Biochemist: This site mixes small nonpolar side chains and loop backbone with histidines and an arginine. How does a nanobody cover the greasy parts without stranding the polar ones? The target is a DUF3168 domain-containing protein from Micromonosporaceae, possibly just one domain of it.

Target: MLPDAERLALAYLRARPALAGIRFGTERPVDLAERVPLVVIERIGGVSSAPSWRGGALSDRPAIHLQAWHGPHRAHARTLLLAVLHELALARGVVLPEGVIVRAAVLAGPTAVPDPGAPEHLHRHTATVQLTTR

Starting nanobody: EVQLVESGGGLVQAGGSLRLSCAASGSDADHIVERWYRQAPGKQRELVASITYGGRTKYVDSVKGRFTISRDNAENTLYLQMNSLKPEDTAVYYCWDLVIGDVLSSYWGQGTQVTVSS

Structural biologist: Every structure and outcome here is a computational prediction, and none comes from an assay. Numbering runs sequentially along each chain, without an antibody scheme. We compare each design with the reference, the best so far, beginning with the starting nanobody.

Biochemist: What about Asp28Leu, Thr52Glu, Ile100Asn and Val103Ala together?

Structural biologist: The binder's Ile100, in CDR3, rests against target Pro37, His70, His76 and Thr79, and its backbone hydrogen-bonds to His76. Asp28, Thr52 and Val103 only graze target His76, Arg23 and Thr79, respectively. The modelled interface deteriorates sharply, with no reliable pose. Polar asparagine may suit Ile100's niche poorly, but the substitutions cannot be separated.

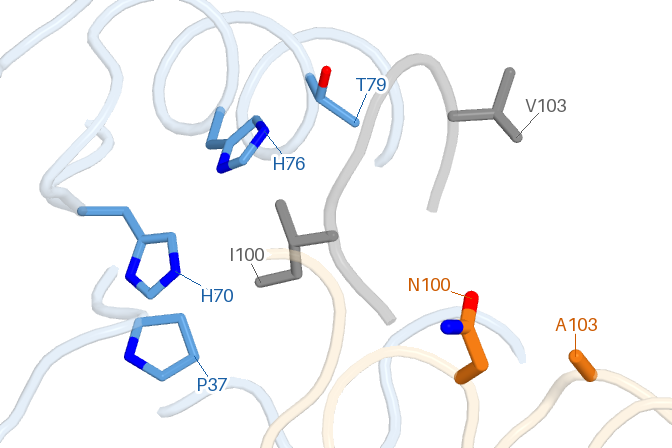
Ile100Asn and Val103Ala are overlaid on the earlier pose near target Pro37, His70, His76 and Thr79, with old side chains gray, new ones orange and target residues blue. Dashes in these pictures mark polar contacts in a single prediction; the text follows the consensus of the predictions, so the two can differ.

Biochemist: And Leu98Arg alone?

Structural biologist: Leu98, in CDR3, lies against Gly21 in a target loop. This design is expected to be a much weaker binder, and cannot be placed with confidence. In this setting, a long charged side chain may lack room or partners.

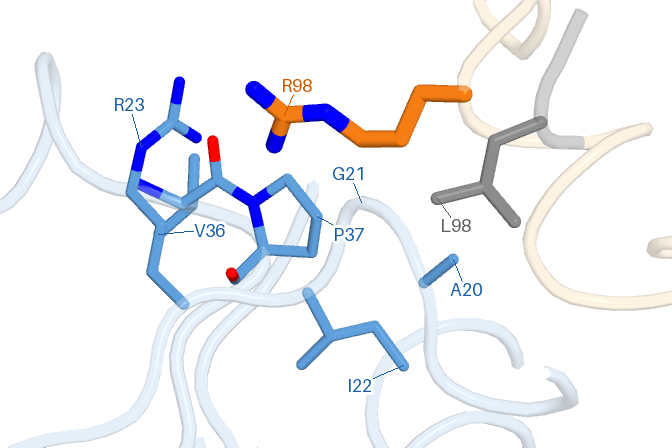
Leu98Arg is overlaid on the earlier pose near target Ala20, Gly21, Ile22 and Arg23.

Biochemist: How do Tyr53Phe, Ile100Leu, Asp102Ser and Leu104Val fare?

Structural biologist: Besides Ile100's contacts, Tyr53 in CDR2 brushes target Ala33 and Glu34, Asp102 makes a backbone hydrogen bond with target Thr79, and Leu104 meets target Ile22 and Ala83. The modelled interaction gets far weaker, with no dependable arrangement. These are mostly conservative substitutions, so exact shape may matter.

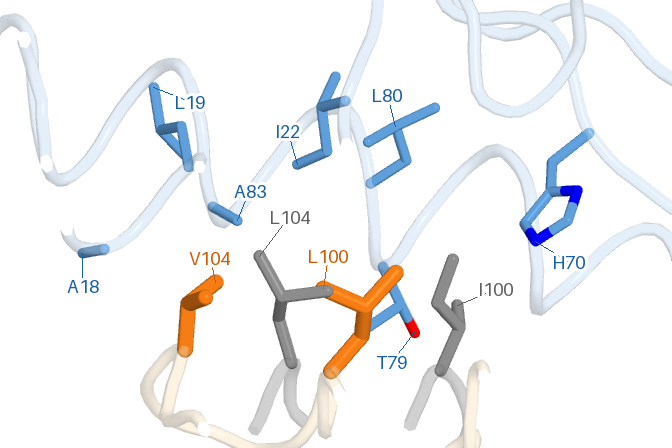
Ile100Leu and Leu104Val are shown with target Ile22, His70, Thr79, Leu80 and Ala83.

Biochemist: What happens with Ile32Ser, Thr52Tyr, Tyr53Arg and Ile100Gln?

Structural biologist: Ile32, in CDR1, shares target Pro37 and His70 with Ile100, while Thr52 and Tyr53 make only glancing contact. The modelled interface deteriorates greatly, and no clear pose emerges. Making both isoleucines polar plausibly removes a hydrophobic patch, though the CDR2 substitutions could contribute.

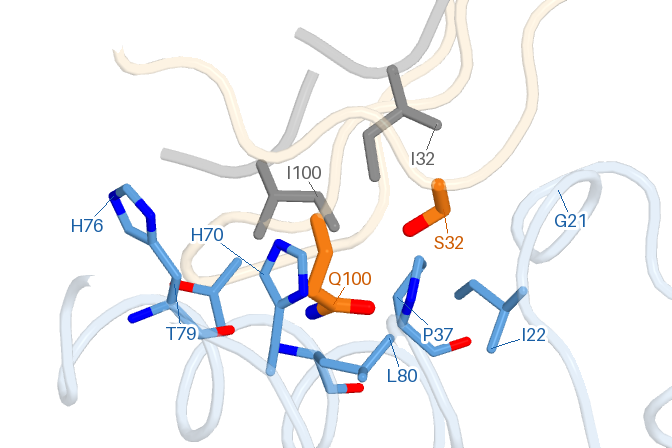
Ile100Gln and Ile32Ser are overlaid on the earlier pose near target Pro37, His70, His76 and Thr79.

Biochemist: And Tyr53Ala by itself?

Structural biologist: The tyrosine just skims target Ala33 and Glu34. The design is expected to be a far weaker binder, with its placement unresolved. Such light contacts do not explain that; perhaps the ring supports the binder's own loops.

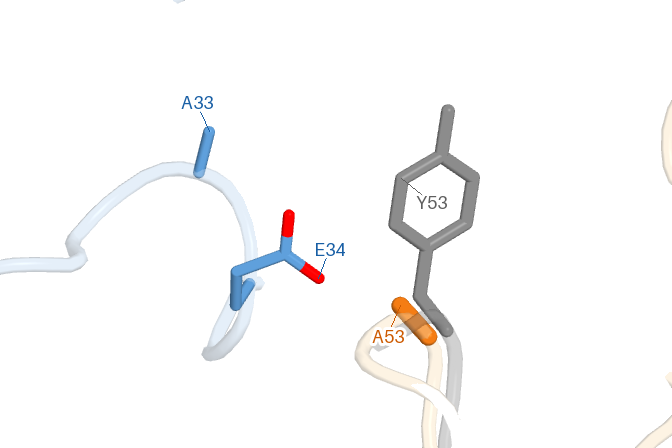
Tyr53Ala is overlaid on the earlier pose beside target Ala33 and Glu34.

Biochemist: What of Arg35Gly, Thr52Ile, Tyr53Phe and Ile100Met?

Structural biologist: The binder's Arg35, in CDR1, grazes target Gly21, Thr52 and Tyr53 are peripheral, and Ile100 sits among target Pro37, His70, His76 and Thr79. The modelled interaction becomes much weaker, without a trustworthy pose. Methionine lacks isoleucine's branching and glycine could loosen the fold, but neither is isolated.

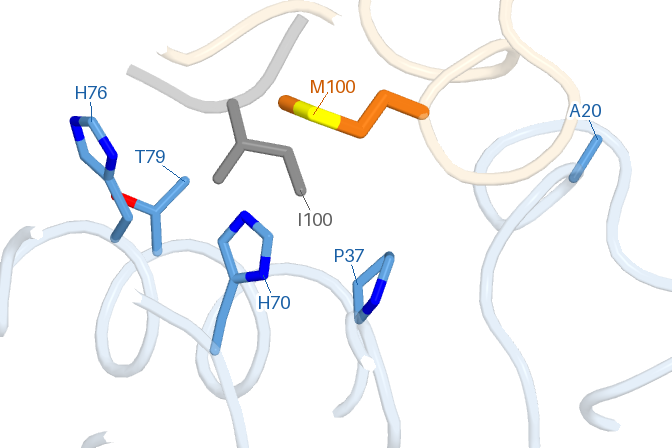
Ile100Met is overlaid on the earlier pose near target Pro37, His70, His76 and Thr79.

Biochemist: Suppose we take Ala29Thr, Ile32Met, Glu34Thr and Gly54Met?

Structural biologist: The binder's Glu34, in CDR1, forms a salt bridge with target Arg23, and Ile32 contacts target Pro37 and His70. Ala29 brushes target His76, and Gly54 the target's own Glu34. The modelled interface deteriorates badly, leaving the docking uncertain. Threonine cannot keep the charge pair, but the altered packing could equally be responsible.

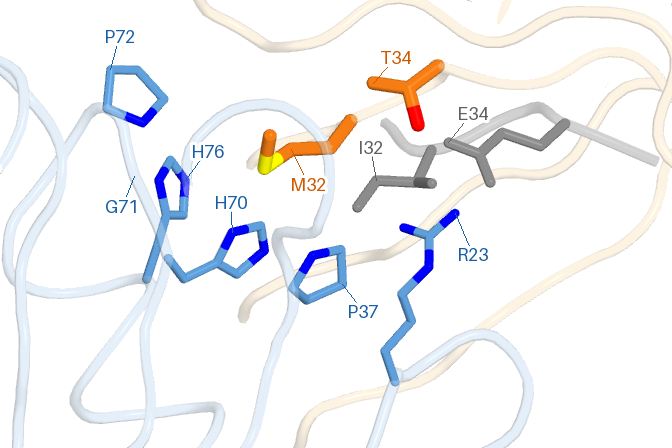
Ile32Met and Glu34Thr are shown with target Arg23, Pro37, His70 and His76.

Biochemist: What does Asp30Ser do?

Structural biologist: Asp30, in CDR1, hydrogen-bonds to target His70 and His76. The modelled interface improves, and this design becomes the reference. Ser30 keeps the bond to His70 and nestles against His76, although Ile100 loses its backbone bond to His76. A small neutral hydroxyl probably costs less to shield from water than a carboxylate.

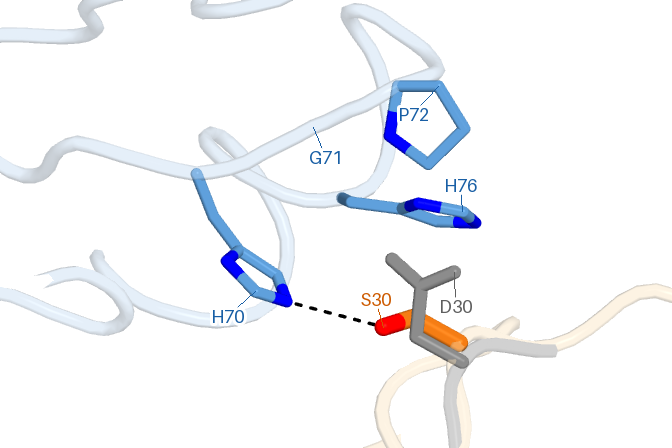
Asp30Ser is shown with target His70, Gly71, Pro72 and His76.

Biochemist: And Leu98Arg with Ser30 in place?

Structural biologist: Leu98 still lies against target Gly21. The modelled interaction again gets much weaker, with no settled pose. The serine apparently does nothing to accommodate arginine here.

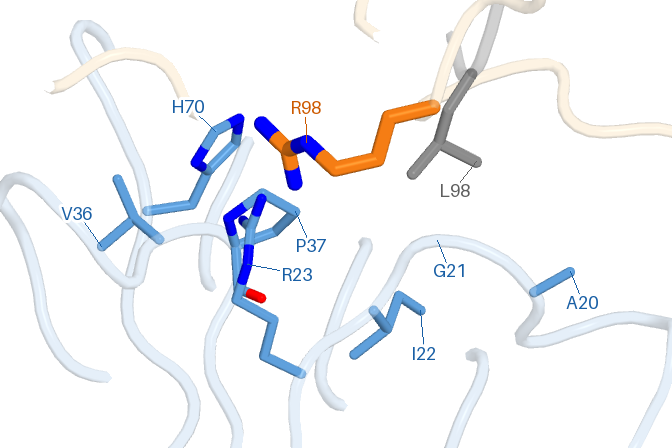
Leu98Arg is overlaid on the earlier pose near target Gly21, Ile22, Pro37 and His70.

Biochemist: How about Asp28Lys, Ser30Thr, Trp96His and Leu98Pro?

Structural biologist: Asp28 skims target His76, and Ser30 engages His70 and His76. In CDR3, Trp96 covers target Ala20 and Gly21, with Leu98 also on Gly21. This is expected to be a much weaker binder, and its position is undetermined. Proline may distort CDR3 while histidine offers less surface, though any of these substitutions could matter.

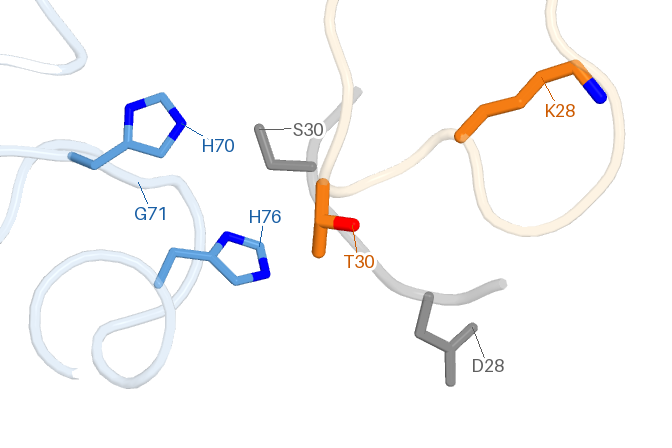
Ser30Thr and Asp28Lys are overlaid on the earlier pose near target His70, Gly71 and His76.

Biochemist: What about Gly55Arg?

Structural biologist: Gly55, in CDR2, lightly touches target Glu34. The modelled interaction gets weaker. Arg55 finds no lasting partner, and the pose shifts. Ser30, Ile32 and Tyr53 gain packing against target His70, Gly21 and Pro37, respectively, and binder Arg56 escapes the like charge of target Arg35. However, Ile32 leaves His70 and the salt bridge to target Arg23 breaks, losses that may outweigh the gains.

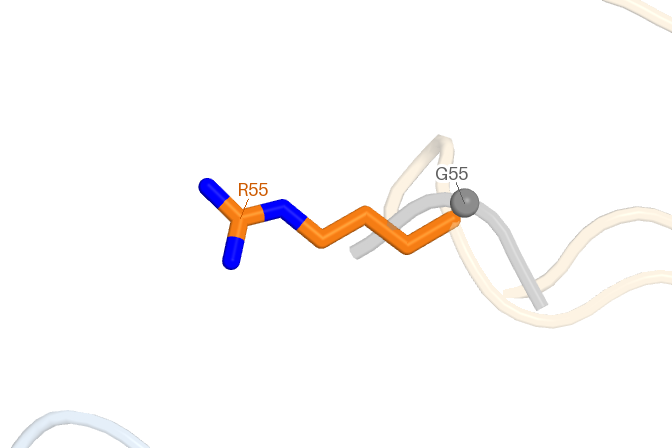
Gly55Arg is shown with the old binder overlaid on the new pose and no target residue near enough to draw.

Biochemist: And Ala29Tyr, Trp96Leu, Leu98Tyr and Asp102His?

Structural biologist: Trp96 and Leu98 cover the target loop around Gly21, while in this reference Ala29 and Asp102 merely brush target His76 and Thr79. The modelled interface deteriorates severely, and no pose is convincing. Redistributing so much bulk may spoil the fit.

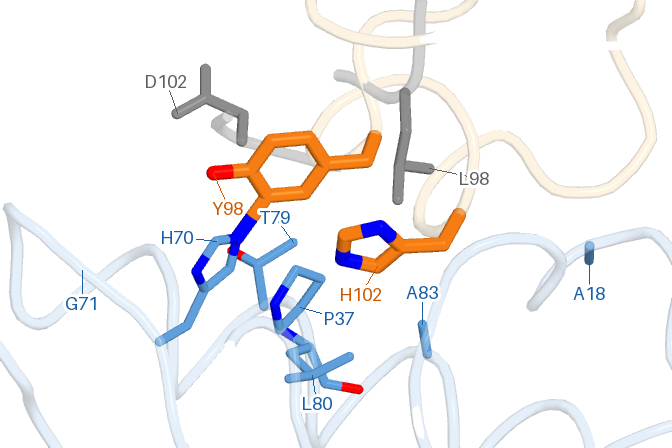
Leu98Tyr and Asp102His are shown with target Ala18, Pro37, His70, Thr79 and Ala83.

Biochemist: What does Val103Thr change?

Structural biologist: Val103, in CDR3, grazes target Thr79. The modelled interaction is essentially unchanged, so the reference stays. Threonine makes the same faint contact, probably because it has a similar shape and sits at the rim.

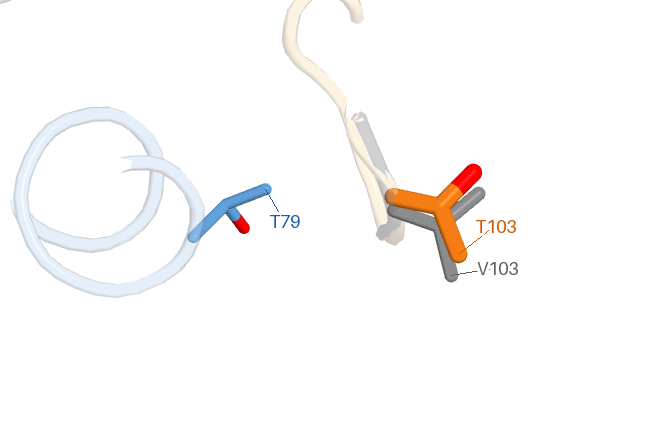
Val103Thr is shown beside target Thr79.

Biochemist: How do Asp28Ser, Tyr53Ile, Gly55Thr and Asp102Arg do?

Structural biologist: The old residues only skim the target, at His76, Ala33, Glu34 and Thr79, respectively. The design is expected to be a far weaker binder, with no credible placement. The contacts offer little explanation, although losing the ring at binder position 53 recalls Tyr53Ala.

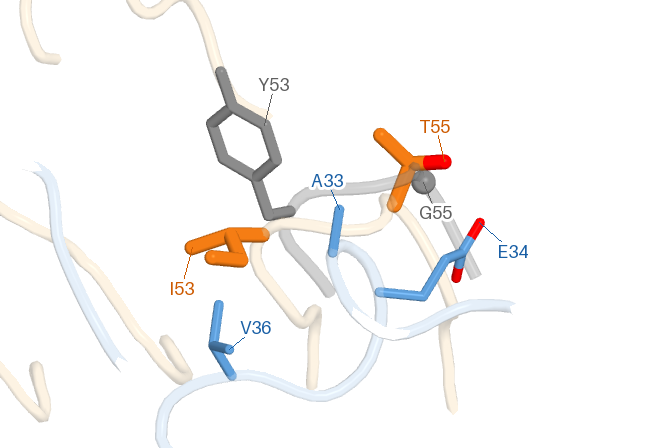
Tyr53Ile and Gly55Thr are overlaid on the earlier pose near target Ala33, Glu34 and Val36.

Biochemist: What about Ala29Val, Val33Leu, Glu34Met and Leu98Arg?

Structural biologist: In CDR1, Ala29 brushes target His76, Val33 has no consistent contact, and Glu34 pairs with target Arg23. Leu98 rests on target Gly21. The modelled interface improves greatly, and all four substitutions enter the new reference.

The pose shifts. Arg98 lies against target Ala18 and hydrogen-bonds to the backbone of Pro17, Ala18 and Ala20, whose carbonyls suit its guanidinium group. Leu33 takes over target Ala20 and Gly21 from Trp96. Val29 still only grazes His76, and Met34 has no regular partner. Asp28 gains a backbone bond to target His76, Ser30 moves its packing from His76 to His70, and Tyr53 gains target Val36.

Arginine alone is unfavorable here, so its companions probably permit a pose in which it reaches the loop backbone. No single substitution can take the credit.

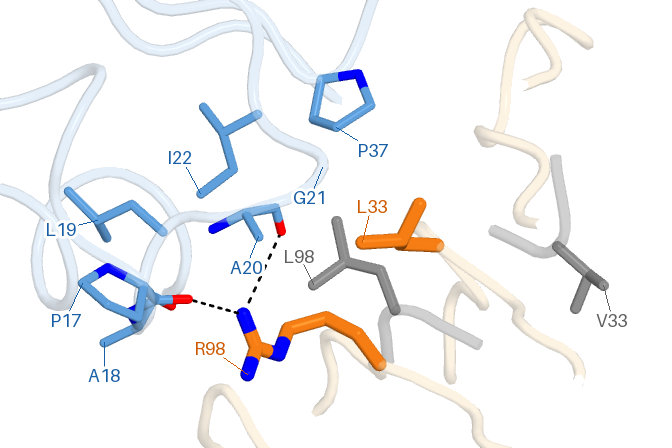
Leu98Arg and Val33Leu are shown with target Pro17, Ala18, Ala20 and Gly21.

Biochemist: And Ser30Glu, Tyr53Arg, Gly54Asn and Gly101Leu?

Structural biologist: Ser30 hydrogen-bonds to target His70, and Tyr53 now spreads over target Val36, Pro37 and His70. Gly54 has no stable contact, and Gly101 makes a backbone bond with target Thr79. The modelled interaction gets far weaker. Glu30 and Arg53 retain only packing against His70, and Asp28 loses its backbone bond to His76. Asn54 brushes target Glu34 and Val36, Leu101 keeps the Thr79 bond, and Ile32 and Ile100 gain target Gly21 and His70, respectively. The lost hydrogen bonds and aromatic cover probably outweigh those additions.

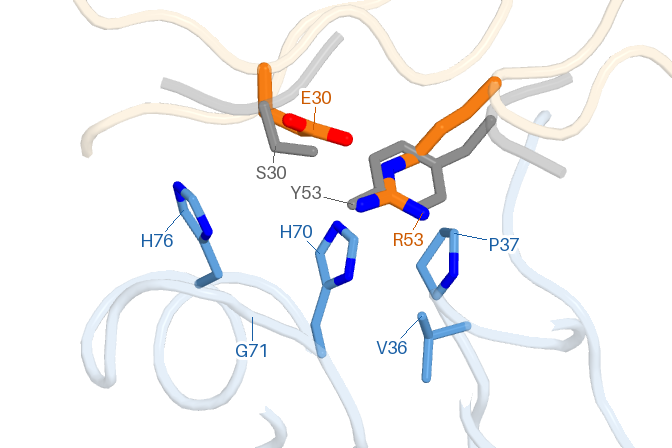
Tyr53Arg and Ser30Glu are shown with target Val36, Pro37, His70 and His76.

Biochemist: What does Ile32Asp do?

Structural biologist: Ile32 fits against target Ile22, Pro37 and His70. This design is expected to be a much weaker binder. Asp32 scarcely reaches Pro37 and His70, and although Ile100 gains His70, Tyr53 loses its hold on target Val36, Pro37 and His70. A carboxylate probably suits this largely nonpolar patch poorly and unsettles the neighboring ring.

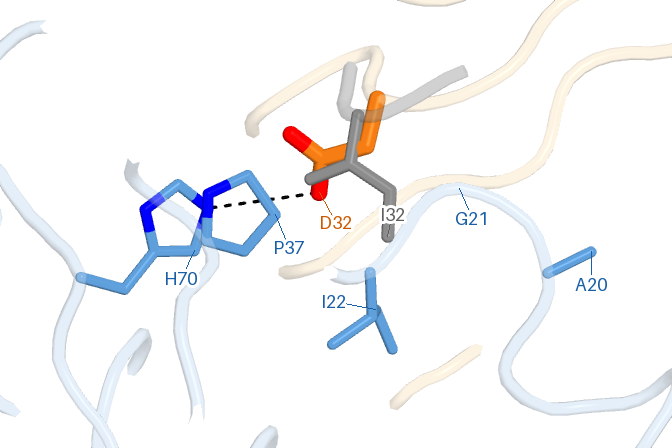
Ile32Asp is shown with target Ile22, Pro37 and His70.

Biochemist: Which design comes out best overall?

Structural biologist: The one carrying Ala29Val, Asp30Ser, Val33Leu, Glu34Met and Leu98Arg. It is expected to be a much stronger binder than the start, though confidence in its modelled interface is only moderate.

Final nanobody: EVQLVESGGGLVQAGGSLRLSCAASGSDVSHILMRWYRQAPGKQRELVASITYGGRTKYVDSVKGRFTISRDNAENTLYLQMNSLKPEDTAVYYCWDRVIGDVLSSYWGQGTQVTVSS

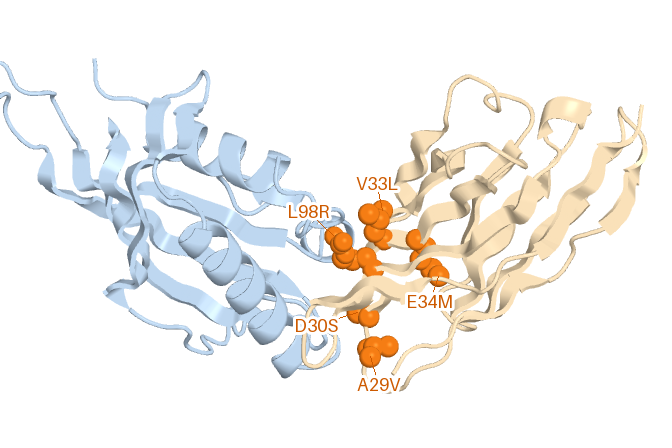
The whole final complex is shown with the target pale blue, the binder pale orange and the side chains that differ from the start as orange spheres.

Biochemist: So what does this target want from a binder?

Structural biologist: The predictions favor hydrophobic cover with well-placed hydrogen bonds. Binder Ile32 and aromatic Tyr53 cover the target patch of Ile22, Val36, Pro37 and His70. Nonpolar Ile100 and Leu104 meet the target helix from His76 to Ala83, although neither is varied alone, and the backbone at binder positions 101 and 102 bonds to Thr79.

For polar contacts, the models favor a small hydroxyl at binder position 30 beside target His70, with Asp28 bonding to target His73 and His76. Arg98 suits the target's loop backbone, but is favored only alongside Val29, Leu33 and Met34, a combination that makes the Arg23 salt bridge dispensable.

They disfavor aspartate at binder position 32, alanine at 53, arginine at 55, and arginine at 98 without its companions. Binder Arg56 remains near target Arg23, a possible repulsion that no design addresses directly.